# Side-chain changes in a minibinder for a bacterial thioredoxin domain-containing protein

The target, a bacterial thioredoxin domain-containing protein: MASTKIPLTLLDPDGGWVNAPVHVSELDGLPVLLHFWTMDCEDCAKQFEAVNQWVVDYGPKGLKVIGVDVTHNETELRDTNKVEGFAREHGLRYPIAMDDGSMAKAYGVDKHPAFLLFGTDGRLKNRIGGKDAVRRMRALLKDLPGQEPPALHGEVSREQEDQVAASNP

The starting design, an 85-residue minibinder: QKSKKDDKKDLKKAKKIEKKLRKELKKTKNKKRSRKLRRYLYYLEYLVALYESEISKKKPDSEEYNDSRDLLLSFIEFVEKFLKK

Predicted starting complex, target first:
């Protein structure tokens, strides 16, 4: 179930960021995939290899991937070292938001793992979880527009050049 | 007409929780807690605006209306639990 009214601007993690901080204005005009998980979730961990591949495959089309680590435990929320270690273990190099559960709640994410795909207008297009979530999300990513706006080039031009070459099968 | 009375009740509940959040924000001196409360106010204000927008379309059986109402009420419950700690 998706609501096209929910904006990306609710992306404001209480616990801050791991890897690279992101201000939501940096995402203007880009398709954005939020991947929600909890660190003790085995089903969530099974998705990381696919998501890491999507960074490579769809980065040339401008896709920005952002992880969201959800915990209701204040000690874990403040333990950036634990989240950093988790990211290294699973090869997660994109930004990871540390959420106290409030952001997940505002986005209507009640179960983990979940994918939320936002269009270039900053609006939620798809909320995908449950059975075959990776296959269903991959199908949606294949339909992403291949043309990037000029503002995107100023932000990630070297990465886009590599990804454009890789996305031309 | 029945949905209009229910809408007013839900919005009044949202206003009550907003007042509680603002009262707590004025009381607290902890910078991290203040930022958390302001974030909750931001989310609440957005969800209220979303719900009001769906109300104005006068489609009370729509998935969009029901989703906006469920999101708002669920978030209010989250905030109520947070404030009772």
């Amino acid at each position: 179930m998706a609501s096209t009214k929910i904006p990306l601007t609710l992306l404001d993690p209480d616990g801050g960021w791991v890897n690279a901080p992101v201000h939501v204005s940096e995402l203007d005009g880009l398709p954005v995939l939020l991947h929600f998980w909890t660190m003790d979730c085995e089903d969530c961990a099974k998705q990381f290899e696919a998501v890491n591949q999507w960074v490579v495959d769809y980065g040339p089309k401008g896709l920005k991937v952002i992880g969201v680590d959800v915990t209701h435990n204040e000690t874990e929320l403040r333990d950036t070292n634990k989240v950093e270690g988790f990211a290294r273990e699973h090869g997660l190099r994109y930004p990871i938001a540390m959420d106290d559960g409030s952001m997940a709640k505002a986005y209507g994410v009640d179960k983990h793992p979940a994918f939320l795909l936002f269009g270039t207008d900053g609006r939620l297009k798809n909320r995908i979880g449950g059975k075959d979530a990776v296959r269903r999300m991959r199908a949606l990513l294949k339909d992403l527009p291949g043309q990037e706006p000029p503002a995107l080039h100023g932000e990630v031009s070297r990465e886009q050049e590599d990804q454009v070459a890789a996305s031309n099968p | 007409q029945k949905s209009k009375k229910d809408d007013k009740k839900d919005l009044k509940k949202a206003k009550k929780i907003e007042k509680k959040l603002r009262k707590e924000l004025k009381k607290t001196k902890n910078k991290k807690r203040s930022r958390k409360l302001r974030r909750y106010l931001y989310y609440l204000e957005y969800l209220v605006a979303l719900y009001e927008s769906e109300i104005s379309k006068k489609k009370p059986d729509s998935e969009e209306y029901n989703d906006s109402r469920d999101l708002l009420l669920s978030f209010i419950e989250f905030v109520e639990k947070f404030l009772k700690k």

The binder began with its second and third helices against the target. The site included a stretch near the target's N-terminus, with hydrophobic I6, P7 and L10 followed by acidic D12 and D14, and a second patch running from D100 to A106.

All structures and binding effects here were computational predictions, with no experimental measurements behind them. Each step was compared with the reference, the best design up to that point.

## Step 1: K32R

K32R was strongly disfavored by the calculation. The binder's K32, on helix 2, lay near the target's R78, another positive charge, and with arginine there the model could not place the binder reliably. The larger side chain may have aggravated the repulsion, though the contacts hardly explained so large an effect. The starting design remained the reference.

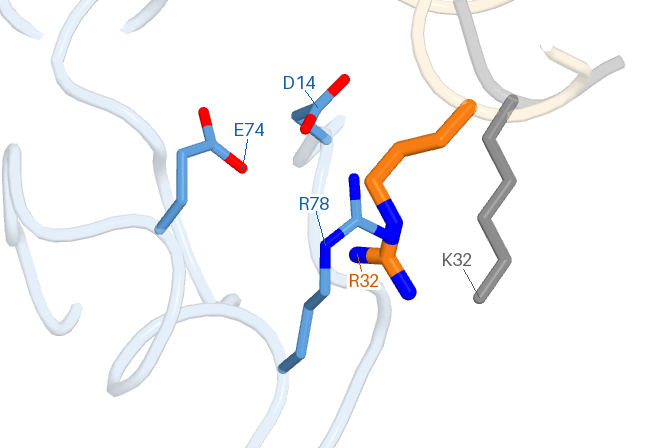
K32R laid onto the reference pose near target D14, E74 and R78, with the old side chain gray, the new one orange and target residues blue. These views use one predicted model apiece and draw its polar contacts as dashes; a bond that most other predictions lack is treated as absent in the text.

## Step 2: R39M, Y42G and L71I

Together, R39M, Y42G and L71I made binding far less likely, by the model, and left no dependable pose. The binder's R39 had formed salt bridges with target D12 and D14, which methionine cannot do. Glycine removed the Y42 ring that lay against target L10, while isoleucine reshaped helix 3's contact with target I6. Any of these could have mattered, and none was kept.

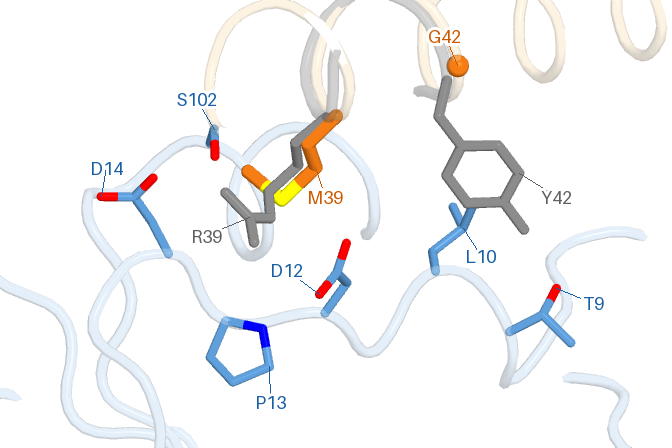
R39M and Y42G overlaid on the reference pose, beside target T9, L10, D12 and D14.

## Step 3: Y42A, E54M and L71I

The calculation heavily disfavored Y42A, E54M and L71I, and the binder's position became uncertain. Alanine could reproduce neither Y42's hydrogen bond to the target's T9 backbone nor its broad contact with L10. Methionine removed the charge that had paired E54 with target K5. L71I again came with other changes, so its own effect stayed unknown.

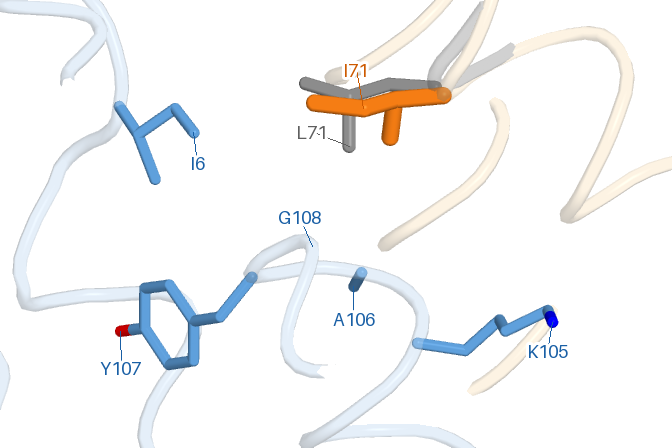
L71I superimposed on the reference pose, with target I6 and K105 through G108.

## Step 4: D67E, F75T and F78M

D67E, F75T and F78M, all on helix 3, were much less likely to bind, by the model, which found no convincing arrangement. D67 had only grazed the target's first residues, but F75 had rested on target S102, and F78 on G101, S102 and K105. Losing both flat aromatic rings was a plausible cause, though neither change was tested alone.

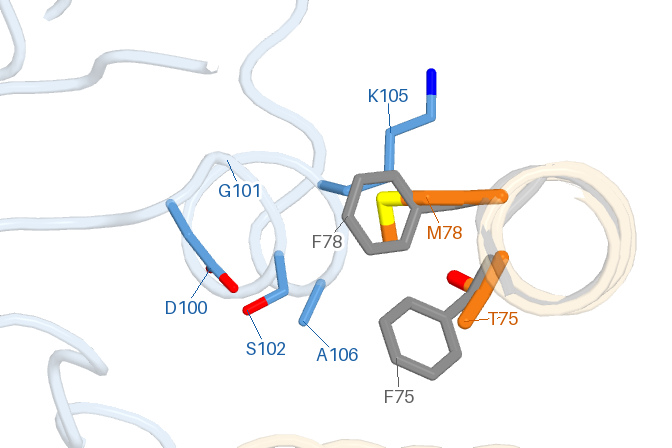
F75T and F78M laid onto the reference pose, near target G101, S102, K105 and A106.

## Step 5: Y40R

Y40R was favored by the calculation and became the new reference. Tyrosine at this helix 2 position had hydrogen-bonded to target D100 and leaned against S102. Arginine preserved the S102 contact and formed a salt bridge with D100, while the binder's F75 gained contact with target A106. A long, positive side chain probably suited the aspartate better than a neutral hydroxyl did.

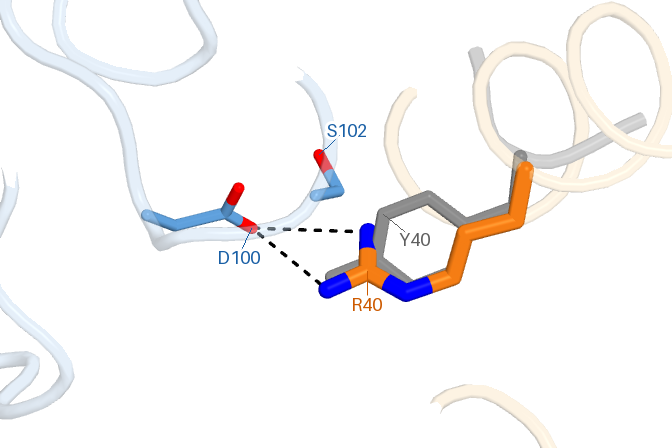
Y40R beside target D100 and S102.

## Step 6: L71K

With L71K, the model judged binding far less likely and could not settle on a pose. The binder's L71 had only brushed target I6 and the stretch from K105 to G108. Lysine may have brought an unwelcome charge into this partly hydrophobic spot near K105, or disturbed the binder's own packing. Light contact evidently did not make a position free to change.

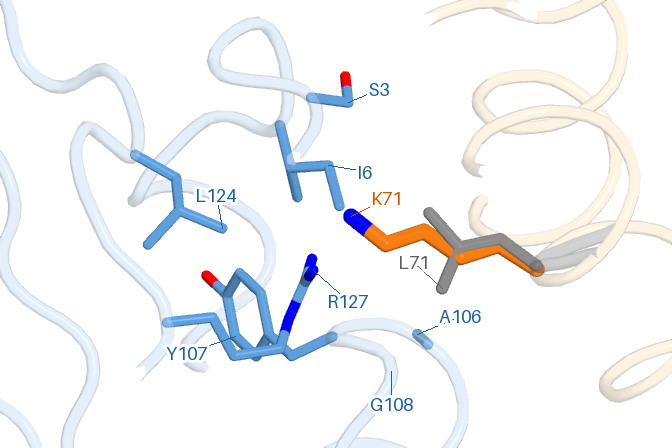
L71K overlaid on the reference pose, among target I6, A106, Y107, G108 and R127.

## Step 7: R40V, L71K and F78M

R40V, L71K and F78M were strongly disfavored as a group, with no trustworthy placement of the binder. Valine could not maintain the salt bridge to target D100, and methionine replaced the ring lying against G101, S102 and K105. Since L71K had done comparable damage alone, the result said little about its companions.

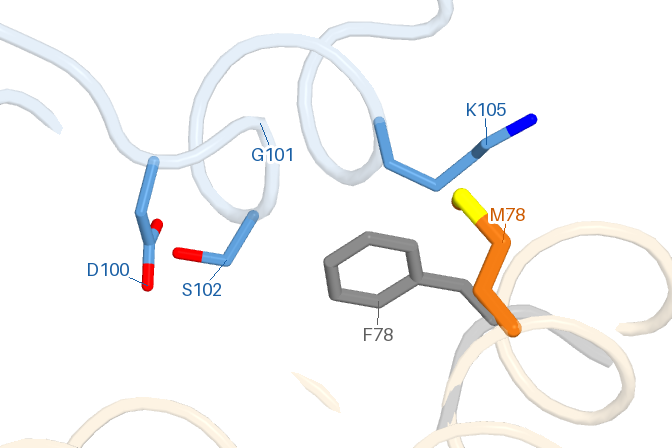
F78M on the reference pose, with target D100, G101, S102 and K105.

## Step 8: R39G, D67E and F75Y

Binding became much less likely, by the model, after R39G, D67E and F75Y, and the pose was unresolved. Glycine stripped away the side chain that had engaged target D12 and D14, and it also tends to weaken helices. The other changes were milder, lengthening an acid next to target S3 and adding a hydroxyl near K105 and A106. R39G was the natural suspect, but it was not isolated.

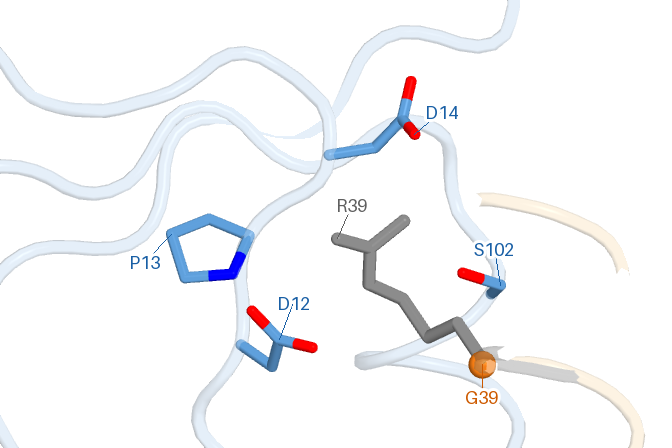
R39G superimposed on the reference pose, near target D12, P13 and D14.

## Step 9: R39H

R39H alone was sharply disfavored by the calculation. Histidine still touched and hydrogen-bonded to target D12, but the salt bridges to D12 and D14 disappeared. The pose shifted, and the binder's K36 no longer rested against D14. Histidine is shorter than arginine and mostly neutral, which suggested that this acidic loop needed both reach and positive charge.

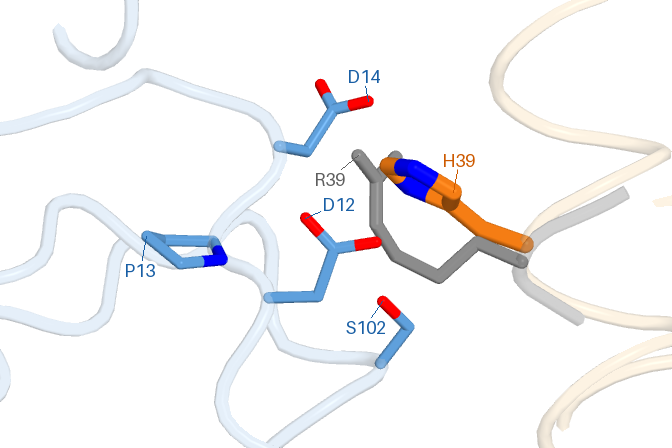
R39H with target D12, P13, D14 and S102.

## Step 10: Y43P, K57R and D67K

The model rated Y43P, K57R and D67K far less likely to bind. The binder's Y43 had spanned both target patches, hydrogen-bonding to the L10 backbone and nestling against L10, S102, M103 and A106. Proline retained only the L10 contact, and its tendency to distort helices might explain why nearby K36, R39 and Y42 also lost contacts. Position 57 made no lasting contact either way, and D67K gave up a contact with target S3.

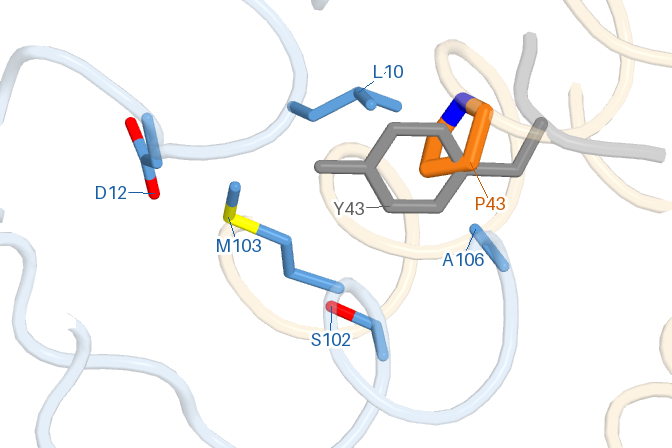
Y43P amid target L10, D12, S102, M103 and A106.

## Step 11: K32E, L47K and K57Q

K32E, L47K and K57Q left the calculated outcome essentially unchanged and were not adopted. Glutamate traded one like-charge neighbor, target R78, for another, D14. Lysine 47 reached target A106 and hydrogen-bonded to its backbone, where leucine had scarcely made contact, while position 57 stayed uninvolved. The binder's R35 gained a salt bridge to D14 as K36 lost one to E74, so gains and losses may have cancelled.

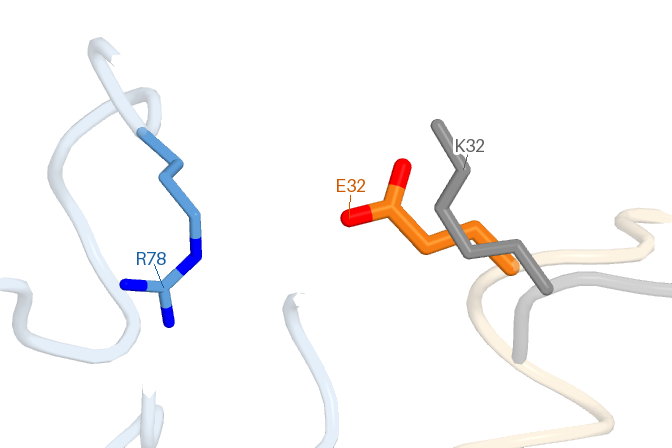
K32E and the target's R78.

## Step 12: Y46H, E63Q and F78S

The calculation came down heavily against Y46H, E63Q and F78S, yielding no reliable complex. Histidine offered a smaller, more polar ring to target I6, P7 and L10, and serine removed most of the side chain covering G101, S102 and K105. E63 had been peripheral, so the aromatic replacements seemed the likelier causes, though their effects could not be separated.

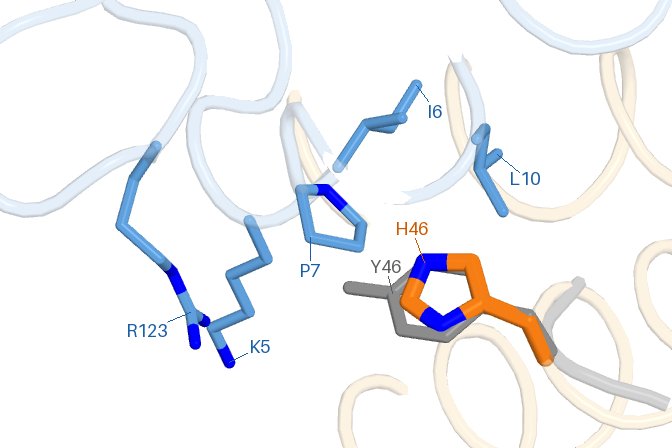
Y46H laid onto the reference pose, beside target K5, I6, P7 and L10.

## Step 13: R39Y, Y46Q and E54Q

R39Y, Y46Q and E54Q were also much less likely to bind, by the model, with the docking left in doubt. Tyrosine lacked the charge to pair with target D12 and D14, and glutamine put a polar amide against I6, P7 and L10. E54 had no persistent target contact in this reference. The result fitted a need for arginine at 39 without establishing what position 46 required.

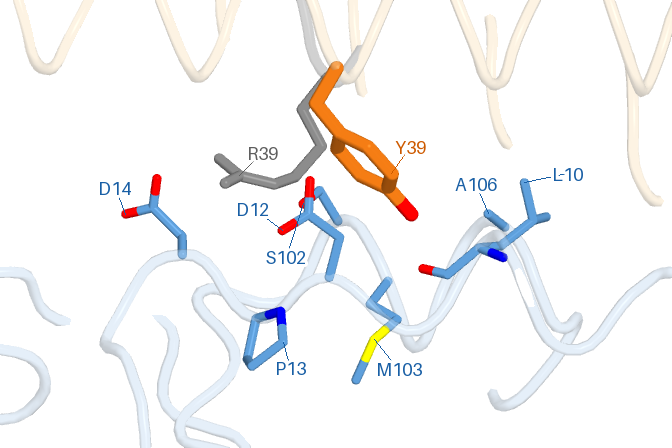
R39Y overlaid on the reference pose, with target L10, D12, P13 and D14.

## Step 14: L47H

The calculation favored L47H, which joined Y40R in the reference. Where leucine on helix 2 had just skimmed target A106, histidine sat against it and hydrogen-bonded to its backbone. Elsewhere, the binder's K32 and K36 were no longer close to target R78, although K36 also lost its salt bridge to E74.

The new hydrogen bond and reduced repulsion could both have helped. Lysine had made similar A106 contacts in step 11 with no net gain, but other changes had accompanied it.

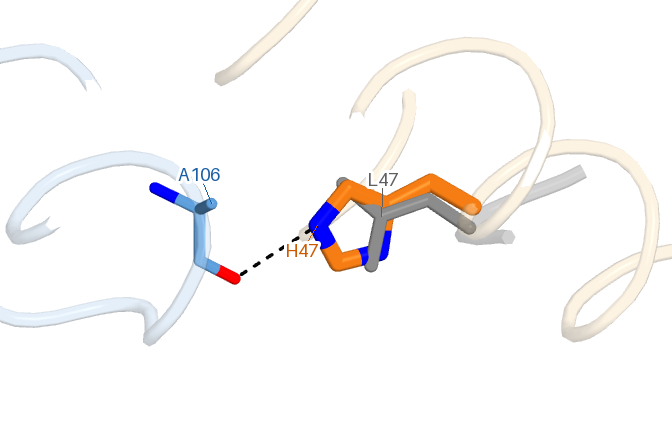
L47H next to target A106.

## Step 15: R40Q

R40Q was less likely to bind, by the model, and arginine stayed. Glutamine lost the salt bridge to target D100 and made only glancing contact with S102. New contacts from the binder's R39 to target D12 and from Y42 to T9 apparently did not compensate. Together with step 5, this pointed to the value of positive charge opposite D100.

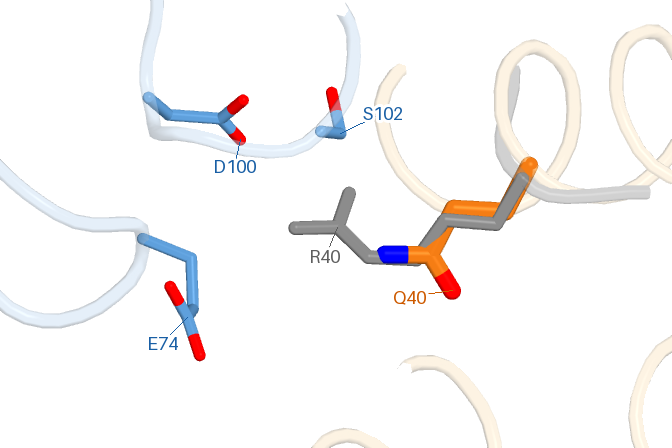
R40Q near target E74, D100 and S102.

## Step 16: A14G, Y46T and P60F

A14G, Y46T and P60F were favored by the calculation, and all were carried forward. Binder positions 14, in helix 1, and 60, in a loop, had no sustained target contact before or after. Threonine 46 kept contact with target P7 and L10 but gave up tyrosine's contact with I6 and its hydrogen bond to the K5 backbone.

Meanwhile, the binder's Y42 gained packing and a hydrogen bond with target T9, and L50 met T4. A smaller residue at 46 may have let its neighbors settle closer, but no single change could be credited.

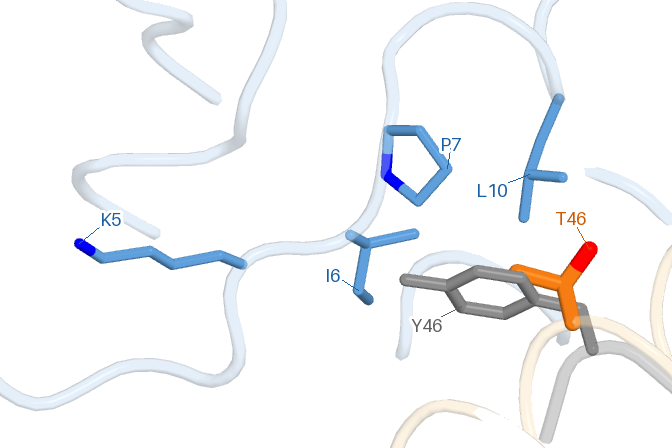
Y46T with target K5, I6, P7 and L10.

## Step 17: K32R

This time K32R made no appreciable difference to the calculation, and lysine was retained. Neither side chain had a steady contact with the target. The contrast with step 1 suggested that the change's effect depended on its surroundings, since position 32 was no longer beside target R78.

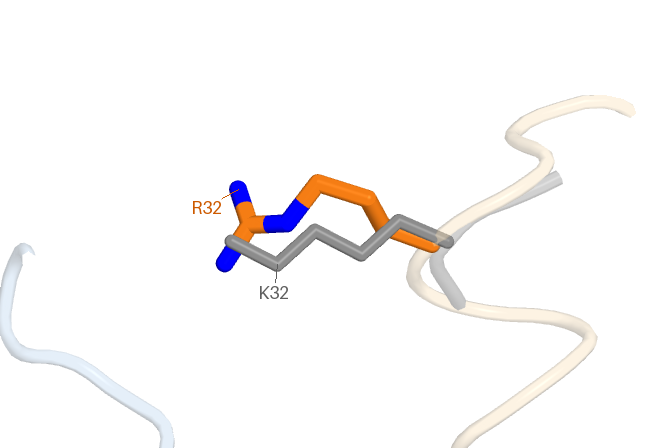
K32R, with no target residue near enough to be drawn.

## Step 18: T46V

T46V was about as likely to bind as the reference, by the model, and was not kept. Valine touched target P7 and L10 just as threonine had, and the binder's E63 gained a hydrogen bond to the target's A2 backbone. The two side chains have similar shapes, so threonine's hydroxyl appeared dispensable.

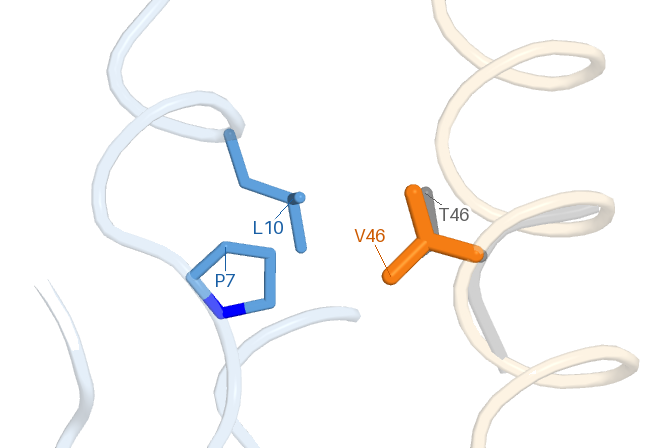
T46V against target P7 and L10.

## The final design

The best design came from step 16 and carried A14G, Y40R, Y46T, L47H and P60F. The calculation favored it strongly over the start and placed its interface with confidence.

Its sequence: QKSKKDDKKDLKKGKKIEKKLRKELKKTKNKKRSRKLRRRLYYLETHVALYESEISKKKFDSEEYNDSRDLLLSFIEFVEKFLKK

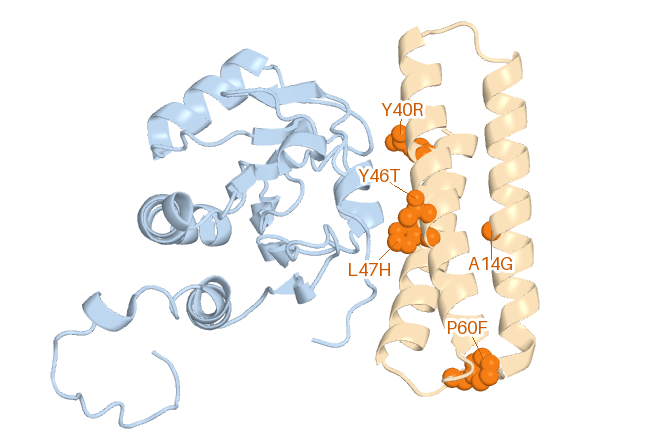
The whole final complex, with the target pale blue, the binder pale orange and side chains that differ from the start as orange spheres.

## What the predictions favored at this site

The predictions favored long, positive side chains on helix 2 facing the target's acids: R39 for D12 and D14, R40 for D100, and K36 alongside them. Single changes gave direct support for both arginines.

In the middle, the binder's Y42 covered target T9 and L10, and Y43 bridged L10 and the S102 to A106 patch, though neither was changed alone. A compact threonine or valine sufficed at 46 against P7 and L10, and histidine at 47 supplied a hydrogen bond to the A106 backbone. On helix 3, the favored design kept L71 against target T4 and I6, with F75 and F78 covering S102, K105 and A106 between them. At the edge, the binder's D67 paired with target R127 and S74 hydrogen-bonded to K105.

The clearest things to avoid, by the model, were losing the charge at 39 or 40, putting lysine at 71, and placing arginine at 32 while it lay near target R78. Proline at 43 and replacement of the rings at 42, 75 or 78 also looked risky, on the weaker evidence of combined changes.